Designing a nanobody against a Sphingobacterium DUF4890 protein

The surface this nanobody covered was largely helical, with hydrophobic side chains lying among charged and polar ones. It belonged to a DUF4890 domain-containing protein from an unclassified Sphingobacterium. All structures and binding outcomes here were computed, and none came from an experiment.

Target sequence: MKKLLSIAFAAALTVGVASAQETKPAERDYFIAKNVTESIVKSLTEKLALTKPQQDSIAKHVLISAKQETDILEAQGVAIKTKREQQEANLKARTAKVKTFLTKEQLDKWAKISKEEEEEEN

Starting nanobody: QVQLQESGGGLVQPGGSLRLSCAASGSTSSILFMGWYRQVPGKERELVATISTSGNTYFADSARGRFTISRGNAKNTVYLQMNNLKPEDTAVYYCWSLNSKGYFTETWGQGTQVTVSS

Computed backbone of the complex, before any changes:
């Protein structure tokens, strides 16, 4: 959570801010998205015995979704409720796309695993 | 919900070292990344370093080469080792986590002051 540092402190801040460093959110965002993608694909591979072609196809779409997640999280001036709705839509779209690459057997297995995980959370 | 507790801040001379610790509790299985941001009054928080659950690290340019980030044995504790400290490193350091139960959420610690001064 960012602090508003009103800061209005004034003179020194004015000078420092004007000459401050360049922020690199895109590089960090890509690092995050890439690592999340690798983690998700590894997890699905272990759970569902994905083939290499399935892994590659899923990785492409998960990476897009993970980058979208960072954009939503970082958006300024967006109400928390709206961010939640955008995140839910993104997750739903990602899940639907991932399922298109799976066999019926893998889909059934994933459904059972997901139900078990929900029950453990309770 | 994830909770984060920092420790290890303080006053140190230029060229000195400090080690910050951050312990996570609560829904720790949801943590994807832990890391450190810092904030100088009047400026926005800036990334210092982050580490994934797999141990992959990323550092801001200002920290690269001087700082290291690591996880404890249980992976719920993260350490920031800060060496060759400079006055420009003076800031409030916040532990941060990126979490997921389907989508991303963030957790922030309360912050610990690091002051580098003669």
């Amino acid at each position: 959570m960012k602090k508003l540092l009103s800061i209005a402190f004034a003179a020194a801040l004015t000078v420092g801010v004007a000459s401050a460093q360049e922020t690199k959110p895109a590089e960090r965002d890509y690092f995050i998205a890439k690592n999340v993608t690798e983690s998700i694909v590894k997890s699905l591979t272990e759970k569902l015995a994905l083939t290499k072609p399935q892994q590659d196809s899923i990785a492409k779409h998960v990476l897009i979704s993970a980058k979208q997640e960072t954009d939503i999280l970082e958006a300024q001036g967006v109400a928390i409720k709206t961010k939640r709705e955008q995140q839910e839509a993104n997750l739903k779209a990602r899940t639907a796309k991932v399922k298109t690459f799976l066999t019926k057997e893998q889909l059934d297995k994933w459904a059972k695993i997901s139900k078990e995980e929900e029950e453990e959370e309770n | 919900q994830v909770q984060l507790q920092e420790s290890g801040g303080g006053l140190v001379q230029p060229g000195g070292s400090l080690r910050l610790s951050c312990a996570a509790s609560g829904s720790t299985s949801s943590i994807l990344f832990m890391g450190w941001y810092r904030q100088v009054p009047g400026k926005e928080r800036e990334l210092v370093a982050t580490i994934s659950t797999s141990g992959n690290t990323y550092f801001a340019d200002s920290a690269r080469g001087r700082f290291t980030i690591s996880r404890g044995n249980a992976k719920n504790t993260v350490y920031l080792q800060m060496n060759n400290l400079k006055p420009e490193d003076t800031a409030v350091y916040y532990c941060w986590s990126l979490n997921s139960k389907g989508y991303f959420t963030e957790t922030w610690g309360q912050g610990t002051q690091v002051t580098v001064s003669s």

Numbering runs sequentially along each chain, not by an antibody scheme. At the start, the binder's CDR1 and CDR2 loops lay against target F31 and N35, its framework reached target K24 and R28, and CDR3 met target E69, L73, R84 and Q87. Each mutant was built on and compared with the baseline, the best design up to that point.

1. With L98->I and G102->N, the binder's predicted hold on the target was far looser. Both CDR3 residues had made only light contact, L98 with target I32 and L73, and G102 with target L91 and R94. The mutant had no reliable pose, so the loss could not be traced to either mutation.

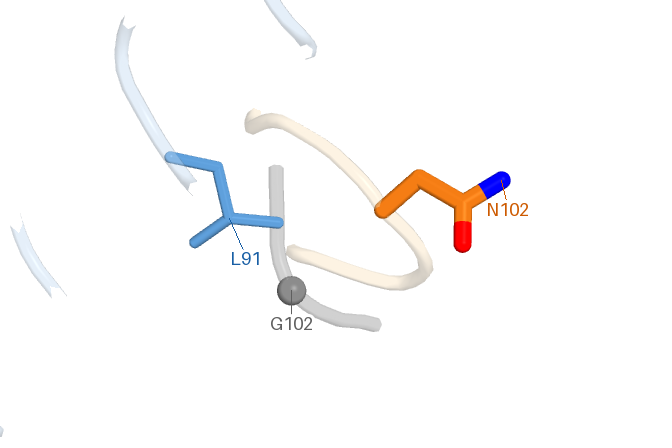
G102->N beside target L91, with the old side chain gray, the new one orange and target residues blue. Each close-up shows one of several predicted models, with close polar atoms joined by dashes; the text follows the consensus of the predictions, so the two can differ.

2. Upon G102->Y and F104->S, the complex was predicted to form far less readily. Binder F104 had packed against target V36 and E69, while its backbone hydrogen-bonded to target E69 and Q87. No dependable pose emerged. Losing that hydrophobic ring, adding one in place of glycine, or both could have been responsible.

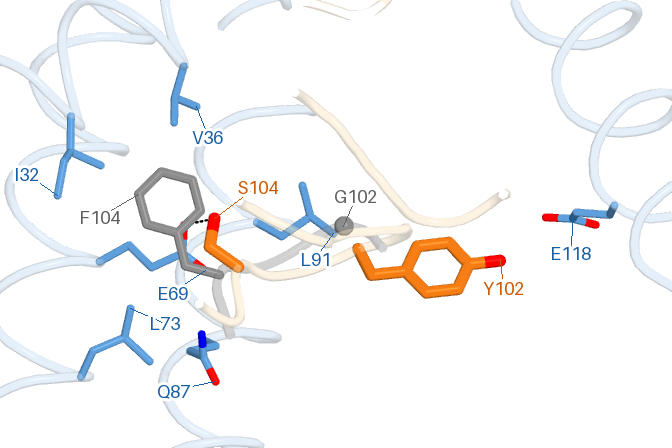
F104->S and G102->Y, with target V36, E69, L73, Q87 and L91.

3. N56->L and F104->L made the binder bind worse in the model. Binder L56 still lay against target F31 and N35 but could not make asparagine's hydrogen bond to N35. L104 kept its backbone bonds and added contact with target L73. Elsewhere, binder T50 lost target F31 and the G102 backbone gained a bond to target R94. The two mutations' effects could not be separated.

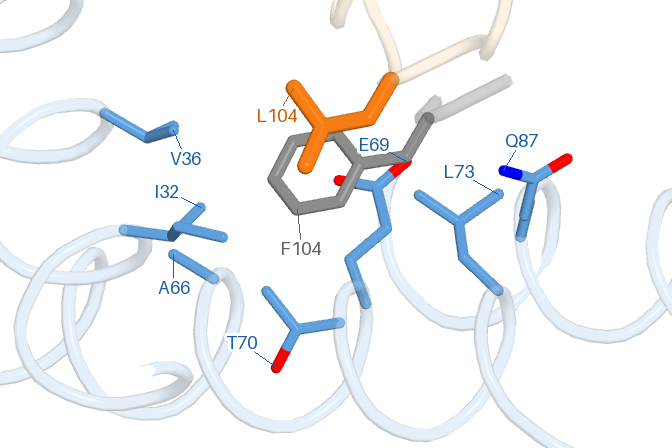
F104->L among target I32, V36, E69, L73 and Q87.

4. Introducing L98->I alone sharply decreased the predicted affinity. Leucine had only grazed target I32 and L73, and isoleucine made no lasting contact. The pose shifted, taking binder N56 off target F31 and Y58 off target E27. Isoleucine branches closer to the backbone, which may have disturbed CDR3, and this mutation could have sufficed to sink mutant 1.

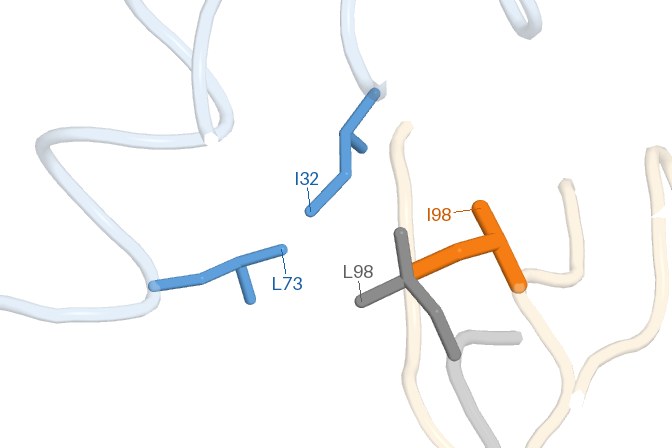
L98->I near target I32 and L73.

5. Introduced into the baseline, L32->R produced essentially no net change in predicted binding. This CDR1 leucine had brushed target V36. Arginine found no stable partner, while binder L98 settled against target I32. The leucine apparently contributed little at this stage, and it was retained.

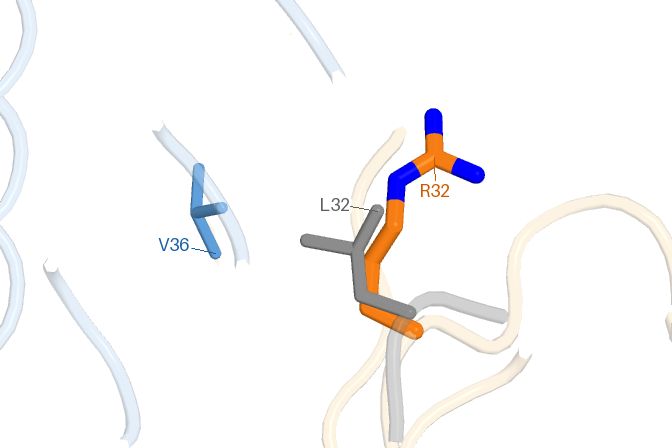
L32->R beside target V36.

6. Adding N56->D and Y58->L was expected to make binding tighter, and both entered the baseline. Binder L58 covered target E27, R28 and F31 as tyrosine had, and L98 gained packing against target I32. D56 stayed on target F31 but lost its contacts with N35 and sat near the like charge of target E38. These contacts did not readily explain the gain.

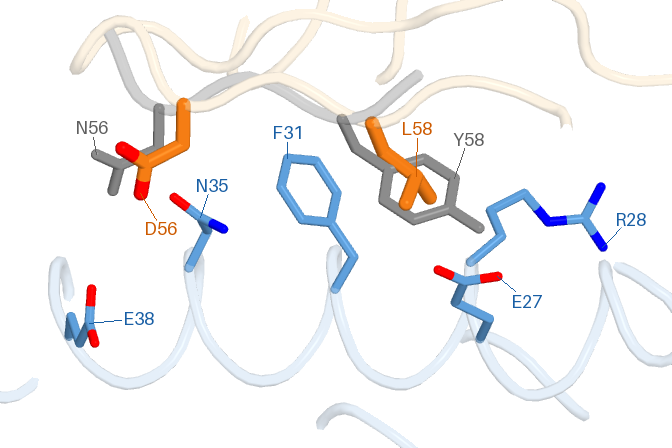
Y58->L and N56->D, with target E27, R28, F31, N35 and E38.

7. The mutation L32->W left the predicted hold far looser. Leucine had been in slight contact with target V36, and the tryptophan mutant could not be placed with confidence. Since flexible arginine had been tolerated here, the trouble was probably the broad, rigid ring more than the loss of leucine.

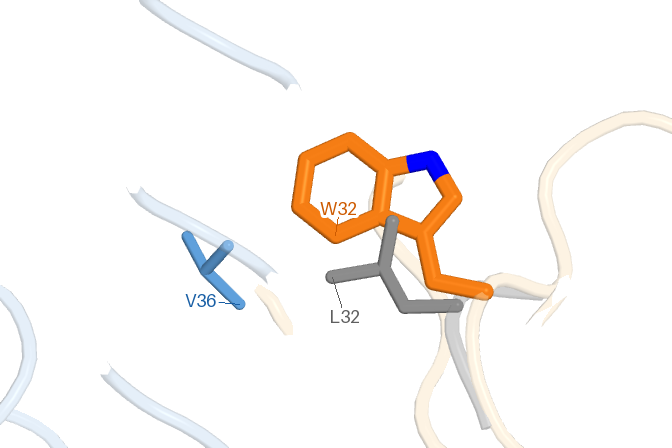
L32->W near target V36, with the mutant laid onto the earlier pose.

8. Upon F104->P, the modelled complex formed much less readily. In this baseline, binder F104 had packed against target I32, V36, E69 and L73, with backbone bonds to E69 and Q87. No trustworthy pose remained. Proline lacks an amide hydrogen and restricts the backbone, so it may have compromised both the bonding and the packing.

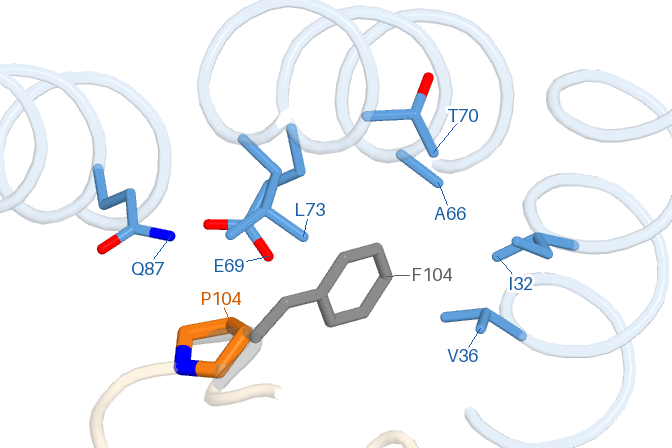
F104->P laid onto the earlier pose, with target I32, V36, E69, L73 and Q87.

9. Y103->I and F104->L made the binder a better predicted partner, and both were carried forward. Binder Y103 had hydrogen-bonded to target R84 and packed against R84 and Q87; isoleucine instead lay along target Q87, E88 and L91. L104 gave up target I32 but kept the other contacts, and binder D56 gained a salt bridge to target K34. Aliphatic side chains seemed to suit this patch, though neither mutation was tested alone.

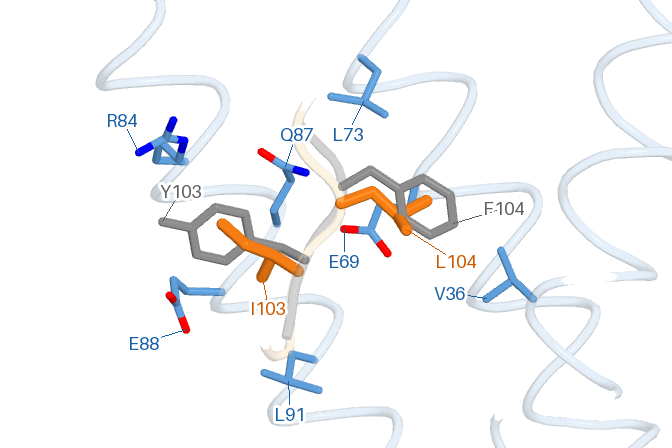
F104->L and Y103->I, with target V36, E69, L73, R84, Q87, E88 and L91.

10. Introducing L58->F left the predicted affinity about the same, and leucine stayed. Both side chains covered target E27, R28 and F31. A nonpolar group seemed sufficient against that ring and the carbon stems of the charged residues, with no evident benefit from being aromatic.

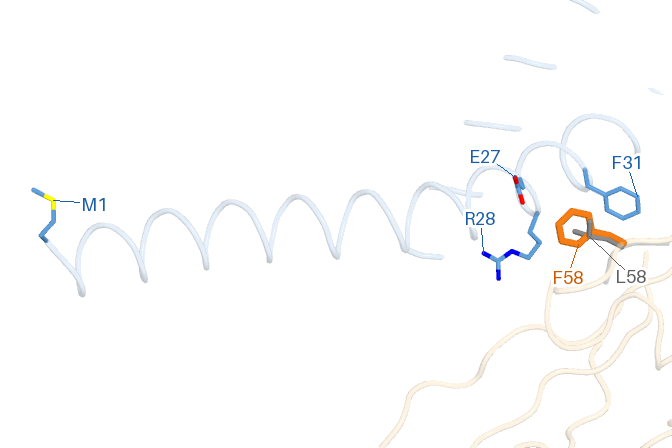
L58->F against target E27, R28 and F31.

11. Placed in the baseline, S52->D produced a large loss in predicted binding. Serine had packed against target N35 and hydrogen-bonded to it, whereas aspartate hardly reached it. The pose moved, and binder D56 lost its salt bridge to target K34, although the G102 backbone bonded to target R94. A charge was probably costly in this close-fitting spot.

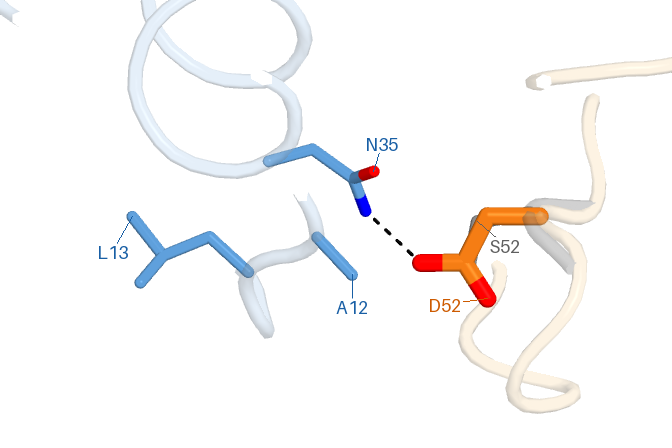
S52->D with target A12, L13 and N35, showing the old binder laid onto the new pose.

12. Adding T50->Q was expected to make binding far weaker. Binder T50 had rested against target F31, and the mutant yielded no convincing pose. Glutamine is longer and ends in a polar amide, so it may not have fitted where compact threonine met the ring.

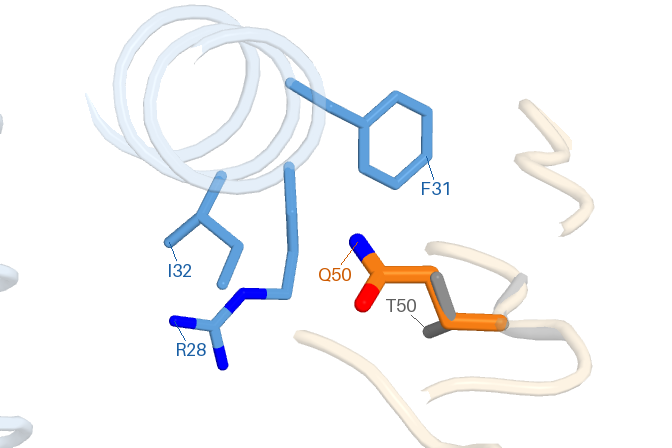
T50->Q laid onto the earlier pose, with target R28, F31 and I32.

13. With G102->A, the computed hold became far looser. Glycine had skimmed target L91 and R94, and alanine skimmed only L91. The pose shifted, and the binder lost L47 against target R28, T50 against target F31 and the S52 bond to target N35. Such a cost for a methyl group suggested that the loop needed glycine's small size or backbone freedom, consistent with mutants 1 and 2.

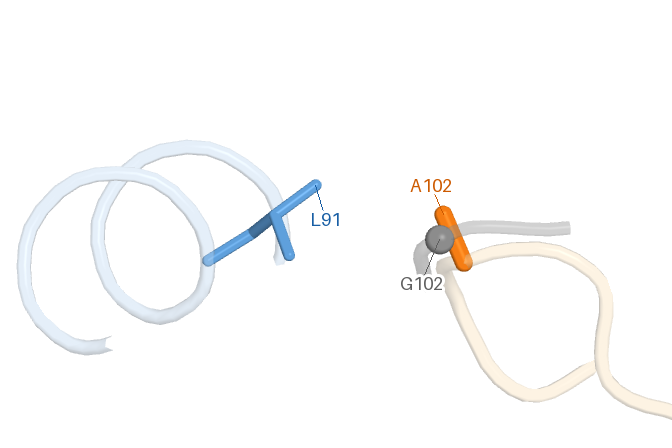
G102->A beside target L91.

14. Upon the reversion D56->N, the complex was predicted to form about as readily, and aspartate stayed. Asparagine kept contact with target F31 and traded the K34 salt bridge for a hydrogen bond to target N35, also removing the like charge near target E38. This even exchange hinted that Y58->L had mattered more in mutant 6, though the baseline had since changed.

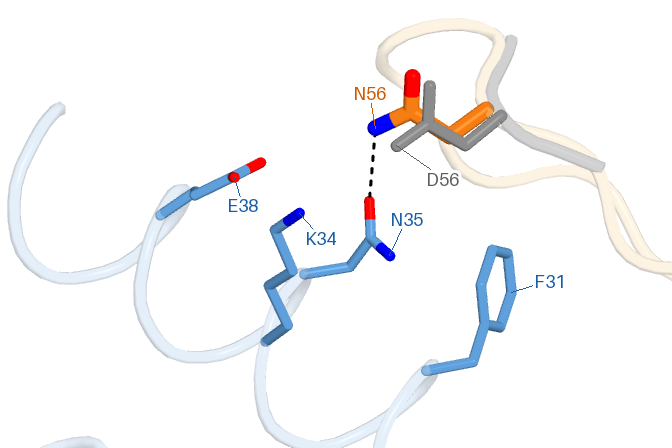
D56->N among target F31, K34, N35 and E38.

15. S52->V made the binder bind better in the model and joined the baseline. Valine gave up serine's hydrogen bond to target N35 but packed against both N35 and F31. Binder L32 also settled onto target V36 and S39, and the G102 backbone bonded to target R94. A small hydrophobic group apparently seated the binder better than the hydroxyl had.

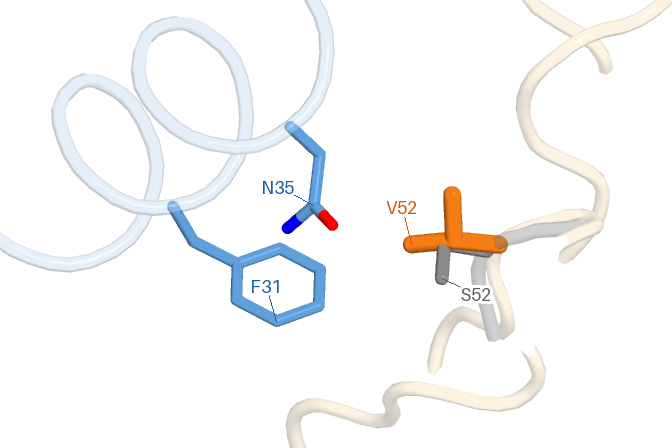
S52->V against target F31 and N35.

16. Introducing V52->L greatly decreased the predicted affinity. Leucine still met target F31 and N35, but binder L32 lost target V36 and S39, and binder F33 lost target V36. The longer side chain probably propped CDR1 away from the helix.

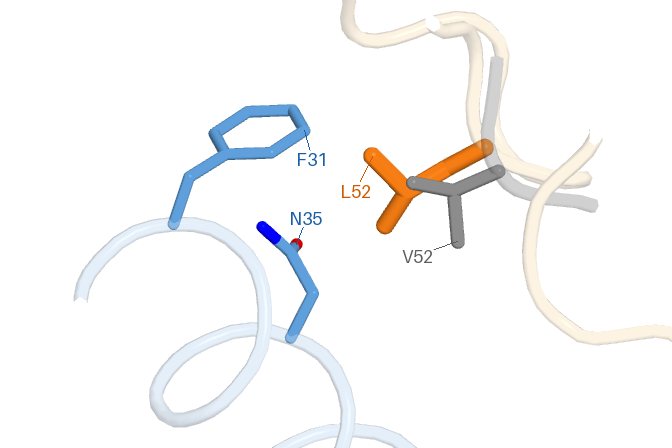
V52->L against target F31 and N35.

17. Introduced into the baseline, K101->L and T105->S produced a loss in predicted binding. Binder K101 had formed a salt bridge with target E121, and T105 had lightly touched target R84. Neither replacement kept a steady contact. The lost charge pair was the likelier cause, but it was not isolated.

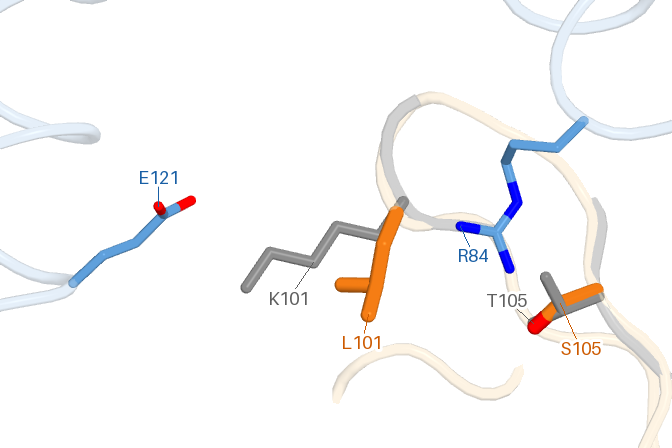
K101->L and T105->S, with target R84 and E121.

18. Adding F33->Q and I103->M was expected to make binding much weaker. Binder F33 had spanned target F31, I32, N35 and V36, while I103 had lain on target Q87, E88 and L91. No credible pose was found. Putting a polar amide on that largely hydrophobic patch was a plausible cause, though methionine could also have contributed.

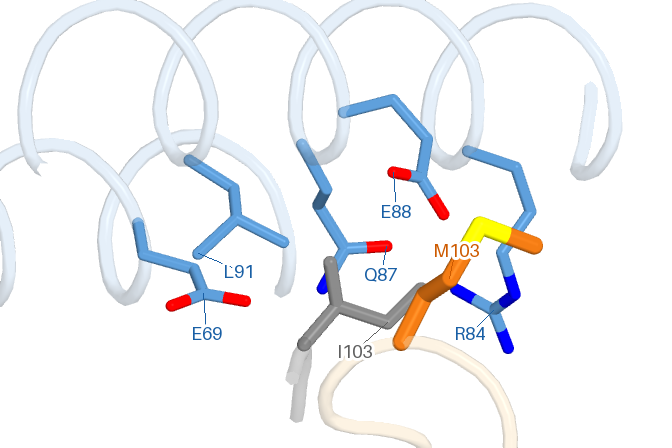
I103->M laid onto the earlier pose, with target E69, R84, Q87, E88 and L91.

The best design was mutant 15, carrying S52->V, N56->D, Y58->L, Y103->I and F104->L. It had a confidently modelled interface and was predicted to bind far better than the starting nanobody.

Final nanobody: QVQLQESGGGLVQPGGSLRLSCAASGSTSSILFMGWYRQVPGKERELVATIVTSGDTLFADSARGRFTISRGNAKNTVYLQMNNLKPEDTAVYYCWSLNSKGILTETWGQGTQVTVSS

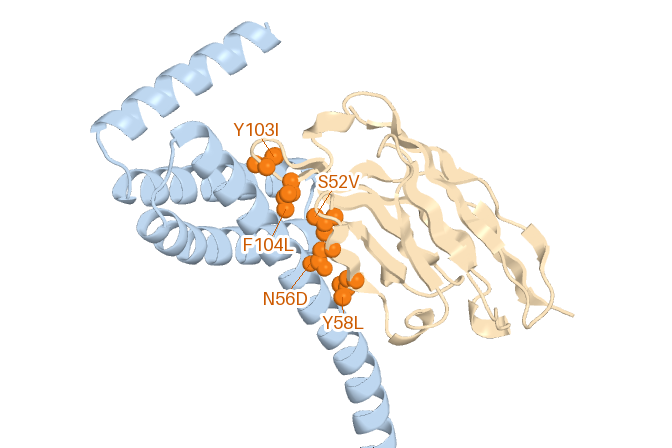
The final complex, with the target pale blue, the binder pale orange and side chains that differ from the start as orange spheres.

For the target helix bearing F31, I32, N35 and V36, the predictions favored closely fitted, mostly nonpolar cover. On the binder, that meant phenylalanine at 33, compact threonine at 50, valine at 52, leucine or phenylalanine at 58, and leucine at 98. Position 56 accepted either aspartate or asparagine.

Around target E69, L73, Q87 and L91, they favored glycine at binder 102, then isoleucine and leucine at 103 and 104, with the backbone of 104 free to hydrogen-bond. Salt bridges from binder D61 to target K24 and binder K101 to target E121 completed the modelled interface.

They disfavored extra bulk at binder 32 (tryptophan), 50 and 52, aspartate at 52, isoleucine at 98, proline at 104, and every replacement tried for G102. Even binder residues that made little contact with the target could be costly to change.